The target was 5-formyltetrahydrofolate cyclo-ligase from Eubacteriales, an enzyme of folate metabolism.

Target sequence: MGEKKQIRDLLKGRREGLAPAQVQGLSEKICRNICRQPWFLQAGTVCFYYPLGNEVDLLPLAREALGMGKELAFPRVEGKGMEFFRVGSLDEFREGSFHVMEPTGSEPVTAVGALALVPGVGFDAHGNRLGYGGGYYDRYFASHPDMVKVGVAYGLQLVGQLEKGEYDVPMDGVVTEEGFCPTCDLL

Starting design, a helical minibinder of 64 residues: MSDKMNKFINKLTKKFVKSGMTAKEFIKEQLKTNPDVKKAYEELGEKQLLFQLKFYLKQERASN

The site on the target comprised a helical stretch around Arg36, Pro38, Trp39 and Gln42, strand residues including Val148, Val150, Phe180 and Pro182, and loops carrying Gly113, Asp172, Cys184 and Leu186. All structures and binding effects described here were predicted by computation, and none was measured in a laboratory. Every replacement was made in the binder, and each variant was compared with the baseline, the best design up to that point. The starting design had no reliably predicted position on the target.

Variant 1 combined p.Met1Val, p.Phe51Leu and p.Phe55Tyr and gave a predicted loss. It altered the N-terminal residue and, in helix 4, exchanged one aromatic ring for an aliphatic chain and added a hydroxyl to another. Neither design was placed with confidence, so contacts could not explain the result.

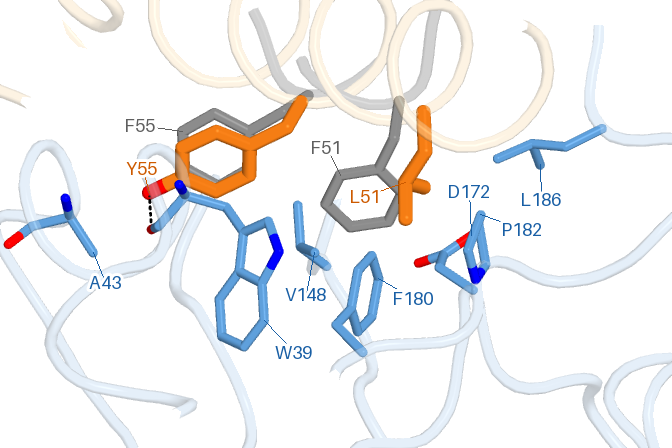
Close-up of p.Phe51Leu and p.Phe55Tyr with target Trp39, Phe180 and Pro182, showing old side chains in gray, new ones in orange and target residues in blue. Each close-up shows one of several predicted models, with close polar atoms joined by dashes; the text counts only contacts that most of the models share.

Variant 2, p.Ala62Gly alone, was inferior by the score. Glycine favors helices less than alanine does and may have loosened the end of helix 4, although there was no dependable interface against which to check that idea.

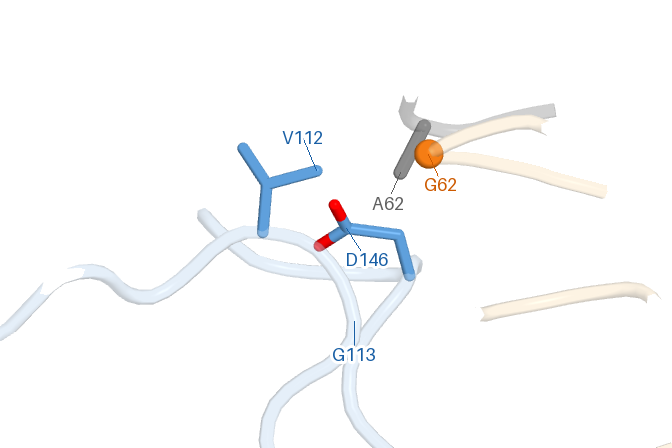
The p.Ala62Gly replacement with target Val112, Gly113 and Asp146.

In variant 3, p.Gln48Gly, p.Phe55Ser and p.Arg61Val were together predicted to be deleterious. All three put poorer helix formers into helix 4, and one removed a large hydrophobic side chain. Either effect could have mattered, but the binder's placement remained uncertain.

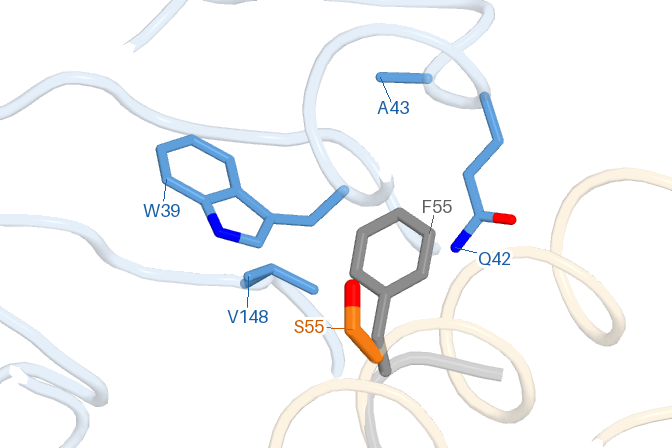
The p.Phe55Ser replacement with target Trp39, Gln42 and Val148.

Variant 4 carried only p.Gln52Ile and was predicted to be neutral. Trading a polar amide for a branched hydrocarbon in helix 4 did not settle the binder on the target, and the starting design remained the baseline.

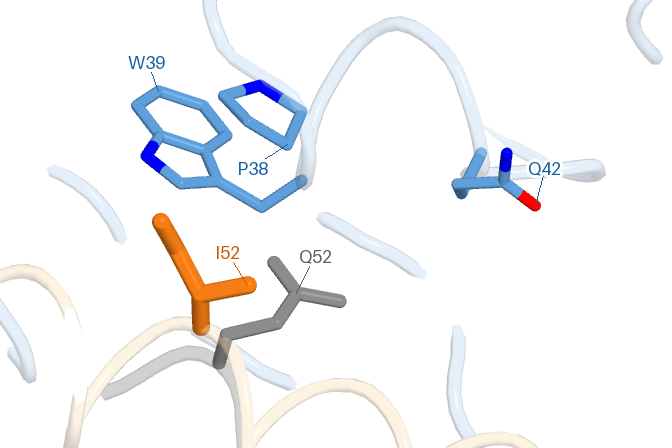
The p.Gln52Ile replacement with target Pro38, Trp39 and Gln42.

Variant 5 joined p.Lys24Arg in helix 2 to p.Phe51Val and p.Lys54Gln in helix 4, for a predicted loss. It kept the charge at position 24, shrank residue 51 to a β-branched side chain and removed the charge at 54. With no trustworthy docking, the cause stayed open.

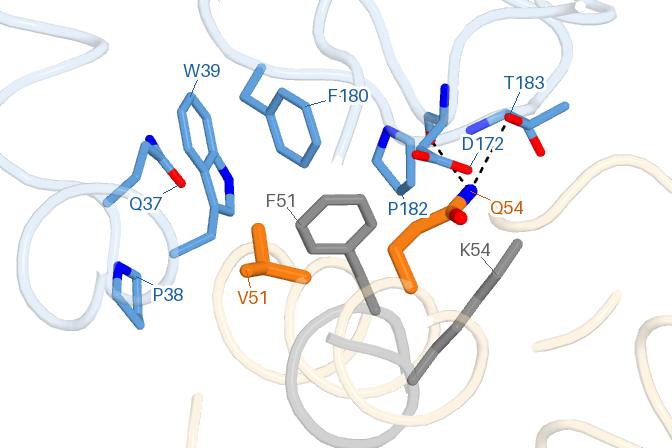
The p.Phe51Val and p.Lys54Gln replacements with target Trp39, Asp172, Phe180 and Pro182.

Variant 6, the single replacement p.Phe51Ala, produced a large predicted gain and became the baseline. The binder now took up a well-defined position, with its Ala51 resting against target Pro182. A plausible reading was that a methyl group let helix 4 approach the proline ring where phenylalanine had been in the way. Leucine and valine had not achieved this, though each had come with other replacements.

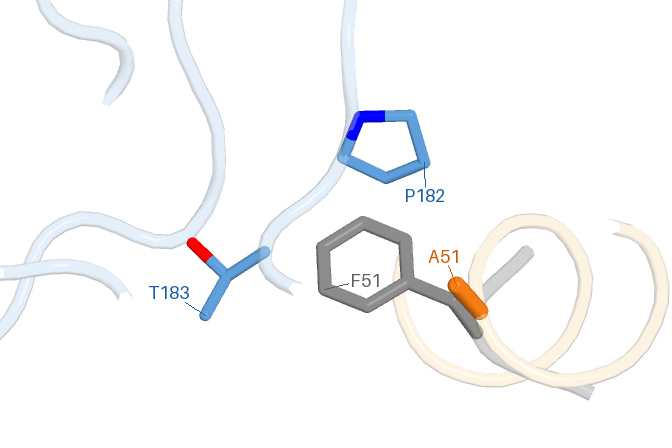
The p.Phe51Ala replacement with target Pro182 and Thr183, the two designs superimposed.

Variant 7 added p.Asn6Gln, p.Gln52His and p.Ala62Lys and was far inferior by the score. In the baseline, binder Asn6 lay against target Pro38, binder Gln52 against target Pro182, and binder Ala62 just grazed target Gly113 and Asp146. The variant could no longer be placed reliably. A long lysine may have fitted poorly beside those target loops, but its effect was not separated from the others.

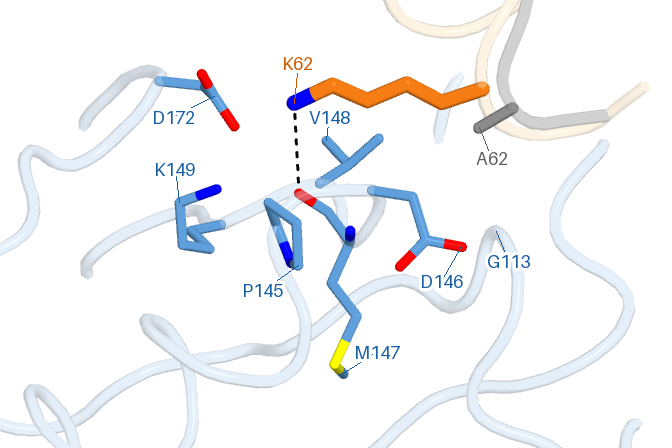
The p.Ala62Lys replacement with target Gly113, Asp146 and Lys149.

Variant 8, with p.Asn6Leu, p.Lys47Glu and p.Gln52Ile, was predicted to be beneficial, and all three were carried forward. In helix 1, Leu6 kept the contact with target Pro38 and also reached target Arg36, whose side chain offers a nonpolar stem. In helix 4, Glu47 met target Cys184 and Leu186, whereas lysine had made no lasting contact, and Ile52 stayed on target Pro182.

Elsewhere, binder Tyr56 gained a hydrogen bond to the backbone of target Trp39, and the backbones of binder Ala62 and target Gly113 formed another, while binder Asn10 lost its bond to target Gln42. Broader packing probably helped, but no single replacement could be credited.

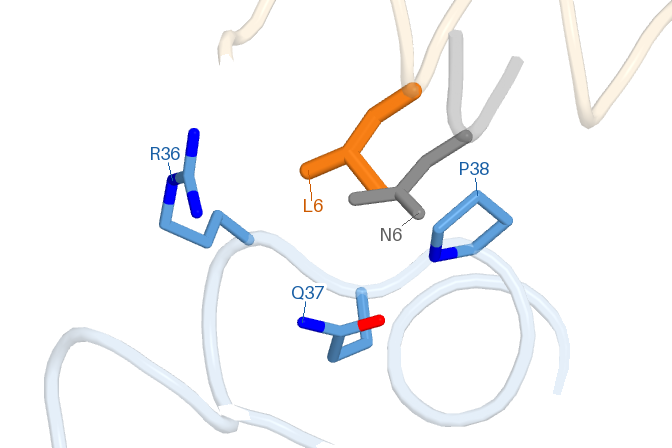
The p.Asn6Leu replacement with target Arg36, Gln37 and Pro38.

Variant 9 introduced p.Met1Ser, p.Ala51Leu and p.Lys58Asn and brought a large predicted loss. Binder Lys58 had formed a salt bridge with target Asp172 and a hydrogen bond to the backbone of target Met147, despite the like charge of target Lys149 nearby. Binder Met1 had made a backbone hydrogen bond to target Arg36. The variant had no clear binding mode, perhaps because neutral asparagine could not keep the salt bridge, or because leucine crowded target Pro182.

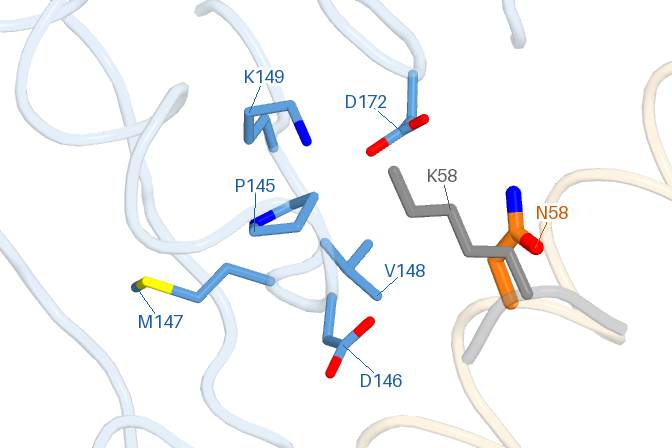
The p.Lys58Asn replacement with target Met147, Lys149 and Asp172, the two designs superimposed.

Variant 10, made of p.Leu6Gln, p.Glu47Lys and p.Ile52Tyr, was inferior by the score. Binder Gln6 only brushed target Gln37 and Pro38, and binder Lys47 scarcely reached target Cys184. Binder Met1 and Asp3 lost their hydrogen bond and salt bridge to target Arg36, and binder Asn10 left target Pro38. On the other hand, Tyr52 added packing on target Phe180 and a hydrogen bond to its backbone, and other helix 4 residues picked up contacts. Those additions apparently did not make up for what was lost.

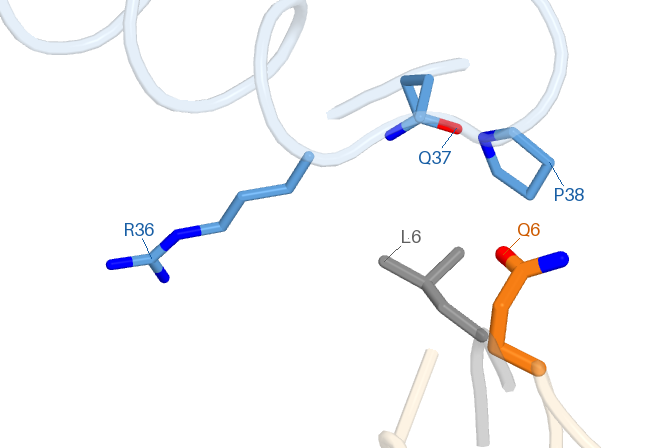
The p.Leu6Gln replacement with target Arg36, Gln37 and Pro38.

In variant 11, p.Ser2Gln, p.Phe55Trp and p.Tyr56Ile were predicted to be strongly deleterious. Binder Ser2 had been marginal to the interface, but Phe55 had sat among target Trp39, Val148, Val150, Asp172 and Phe180, and binder Tyr56 had covered target Pro38 and Trp39. Tryptophan may have been too large for that mostly hydrophobic patch, and isoleucine lacked tyrosine's ring and hydrogen-bonding hydroxyl. The docking became unreliable.

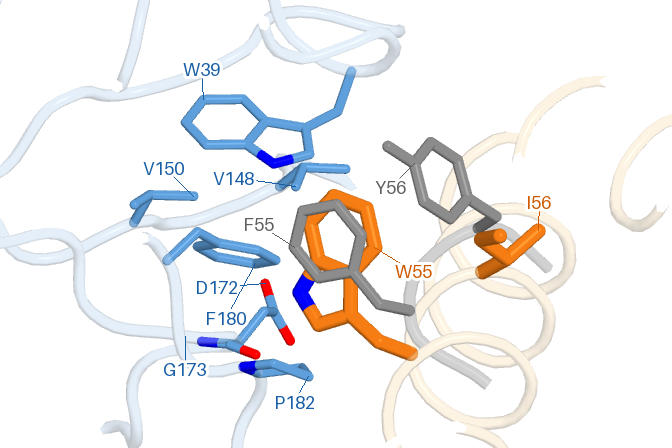
The p.Phe55Trp and p.Tyr56Ile replacements with target Trp39, Val148, Val150 and Phe180, the two designs superimposed.

Variant 12 combined p.Ala51Gln, p.Ile52Phe and p.Gln59Leu, and the result was a predicted loss. Binder Gln51 still lay on target Pro182, so a longer side chain could be accommodated there, and binder Phe52 extended to target Phe180. Binder Leu59 kept glutamine's packing on target Trp39 and Val148 but could not make its hydrogen bonds to target Gln42 and the Trp39 backbone. Binder Tyr56 also lost its bond to that backbone, and binder Glu47 left target Cys184. The missing hydrogen bonds offered a likely, unproven, explanation.

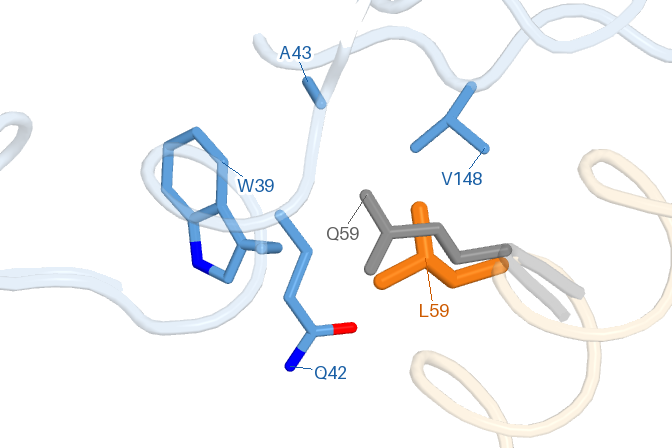
The p.Gln59Leu replacement with target Trp39, Gln42 and Val148.

Variant 13, carrying p.Thr13Gln, p.Phe26Tyr and p.Glu42Lys, was far superior by the score and became the baseline. In helix 1, Thr13 had had no persistent partner, whereas the longer Gln13 formed a hydrogen bond with target Gln42, a pairing that suits two amides. Binder positions 26 and 42, in helices 2 and 3, made no stable target contact before or after. The new bond was the visible explanation, but indirect effects of the other two on the fold or overall charge could not be excluded.

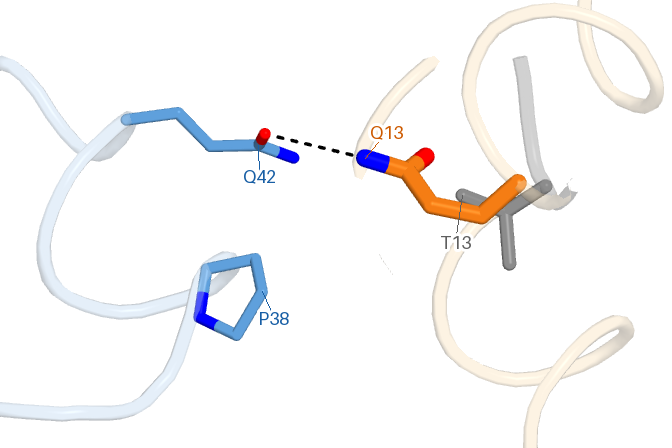
The p.Thr13Gln replacement with target Pro38 and Gln42.

Variant 14 brought in three aromatic residues, p.Ser2Tyr, p.Leu6Trp and p.Ala62Tyr, at a large predicted loss. Binder Ser2 had lightly touched target Arg36, binder Leu6 had leaned on it, and binder Ala62 had bonded backbone to backbone with target Gly113. No dependable arrangement survived. Bulky rings may have obstructed these close approaches at the two ends of the binder chain.

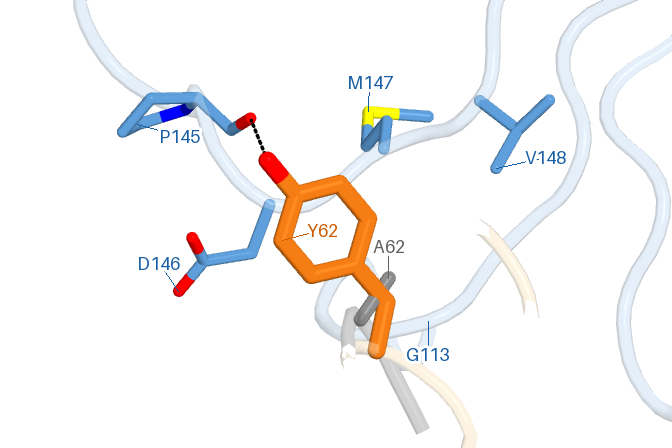
The p.Ala62Tyr replacement with target Gly113, Pro145 and Asp146.

Variant 15, with p.Leu6Asp, p.Phe55Tyr and p.Gln59Leu, was predicted to be highly deleterious. Aspartate might have seemed a natural partner for target Arg36, but it removed leucine's nonpolar surface. Tyrosine added a hydroxyl to the ring that had nestled among target Trp39, Val148, Val150 and Phe180, and leucine again removed the amide that had bonded to target Trp39 and Gln42. Any of these could have contributed, and the binder's position became uncertain.

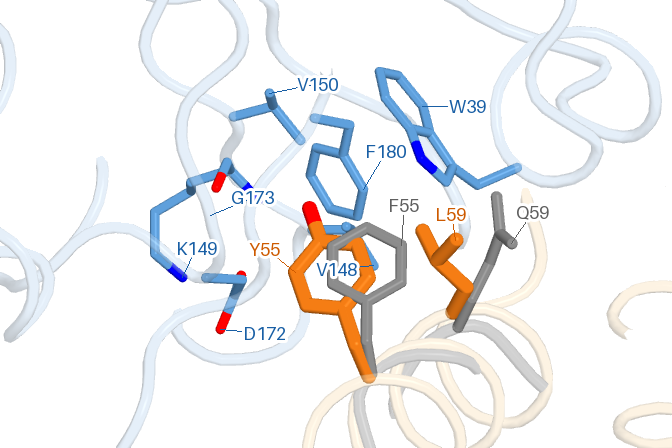
The p.Phe55Tyr and p.Gln59Leu replacements with target Trp39, Val148, Asp172 and Phe180, the two designs superimposed.

Variant 16 made just one replacement, p.Ala51Ile, and was far inferior by the score. Alanine had fitted against target Pro182, and isoleucine alone was enough to leave the complex poorly defined. Bulk branching close to the backbone probably held helix 4 off the proline, whereas the more flexible glutamine of variant 12 may have been able to bend aside.

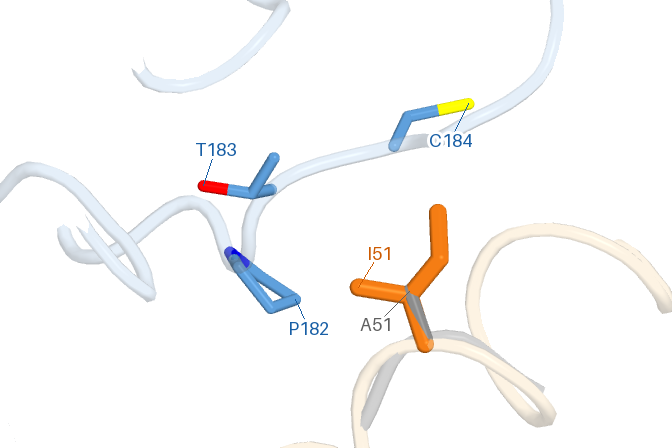
The p.Ala51Ile replacement with target Pro182, Thr183 and Cys184, the two designs superimposed.

In variant 17, p.Asp3Glu, p.Leu6Gln and p.Ala51Ser led to a large predicted loss. Binder Asp3 and Leu6 had held target Arg36 through a salt bridge and packing, and the variant had no convincing placement. Glutamate kept the charge but changed its reach, while glutamine and serine put polar groups at packing positions. Serine was small, so crowding of target Pro182 seemed an unlikely cause, but the three effects could not be told apart.

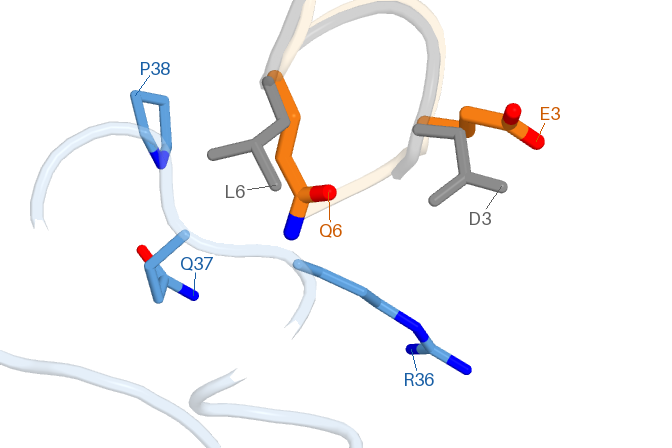
The p.Leu6Gln and p.Asp3Glu replacements with target Arg36, Gln37 and Pro38.

The best design overall was variant 13, which was far superior to the start by the score and had a confidently predicted interface. It carried p.Asn6Leu, p.Thr13Gln, p.Phe26Tyr, p.Glu42Lys, p.Lys47Glu, p.Phe51Ala and p.Gln52Ile.

Final sequence: MSDKMLKFINKLQKKFVKSGMTAKEYIKEQLKTNPDVKKAYKELGEEQLLAILKFYLKQERASN

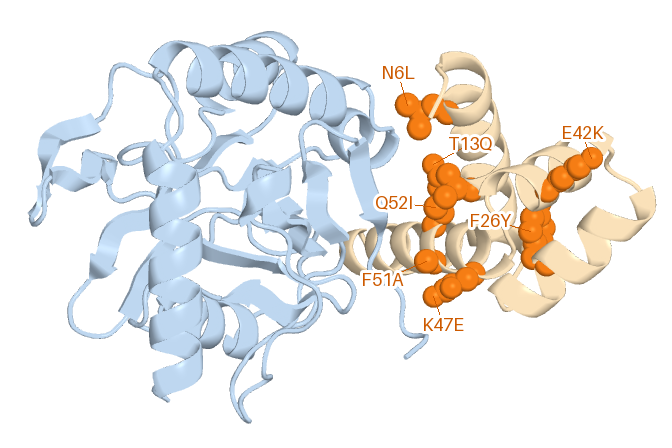
The whole final complex, with the target in pale blue, the binder in pale orange and the side chains that differ from the start as orange spheres.

Taken together, the predictions favored a binder that laid helix 4 closely across the site. The firmest evidence, from single replacements in both directions, was for alanine at position 51 against target Pro182. The other preferences rested on modelled contacts and combined replacements. Helix 4 did best with phenylalanine at 55 in the hydrophobic patch of target Trp39, Val148, Val150 and Phe180, and with tyrosine at 56 and glutamine at 59, which both packed on target Trp39 and bonded to its backbone. Around them, the favored design had lysine at 58 for target Asp172, isoleucine at 52 on target Pro182, glutamate at 47 on target Cys184 and Leu186, and alanine at 62 beside target Gly113.

On helix 1, the predictions favored aspartate at 3 and leucine at 6 for target Arg36, supported by the backbone of binder Met1, along with asparagine at 10 on target Pro38 and glutamine at 13 reaching target Gln42. They argued against phenylalanine or branched hydrophobic residues at binder position 51. Less directly, they also disfavored enlarging the ring at 55, giving up the polar groups at 56, 58 and 59, polar or very bulky residues at 6, and glycine or large side chains at 62.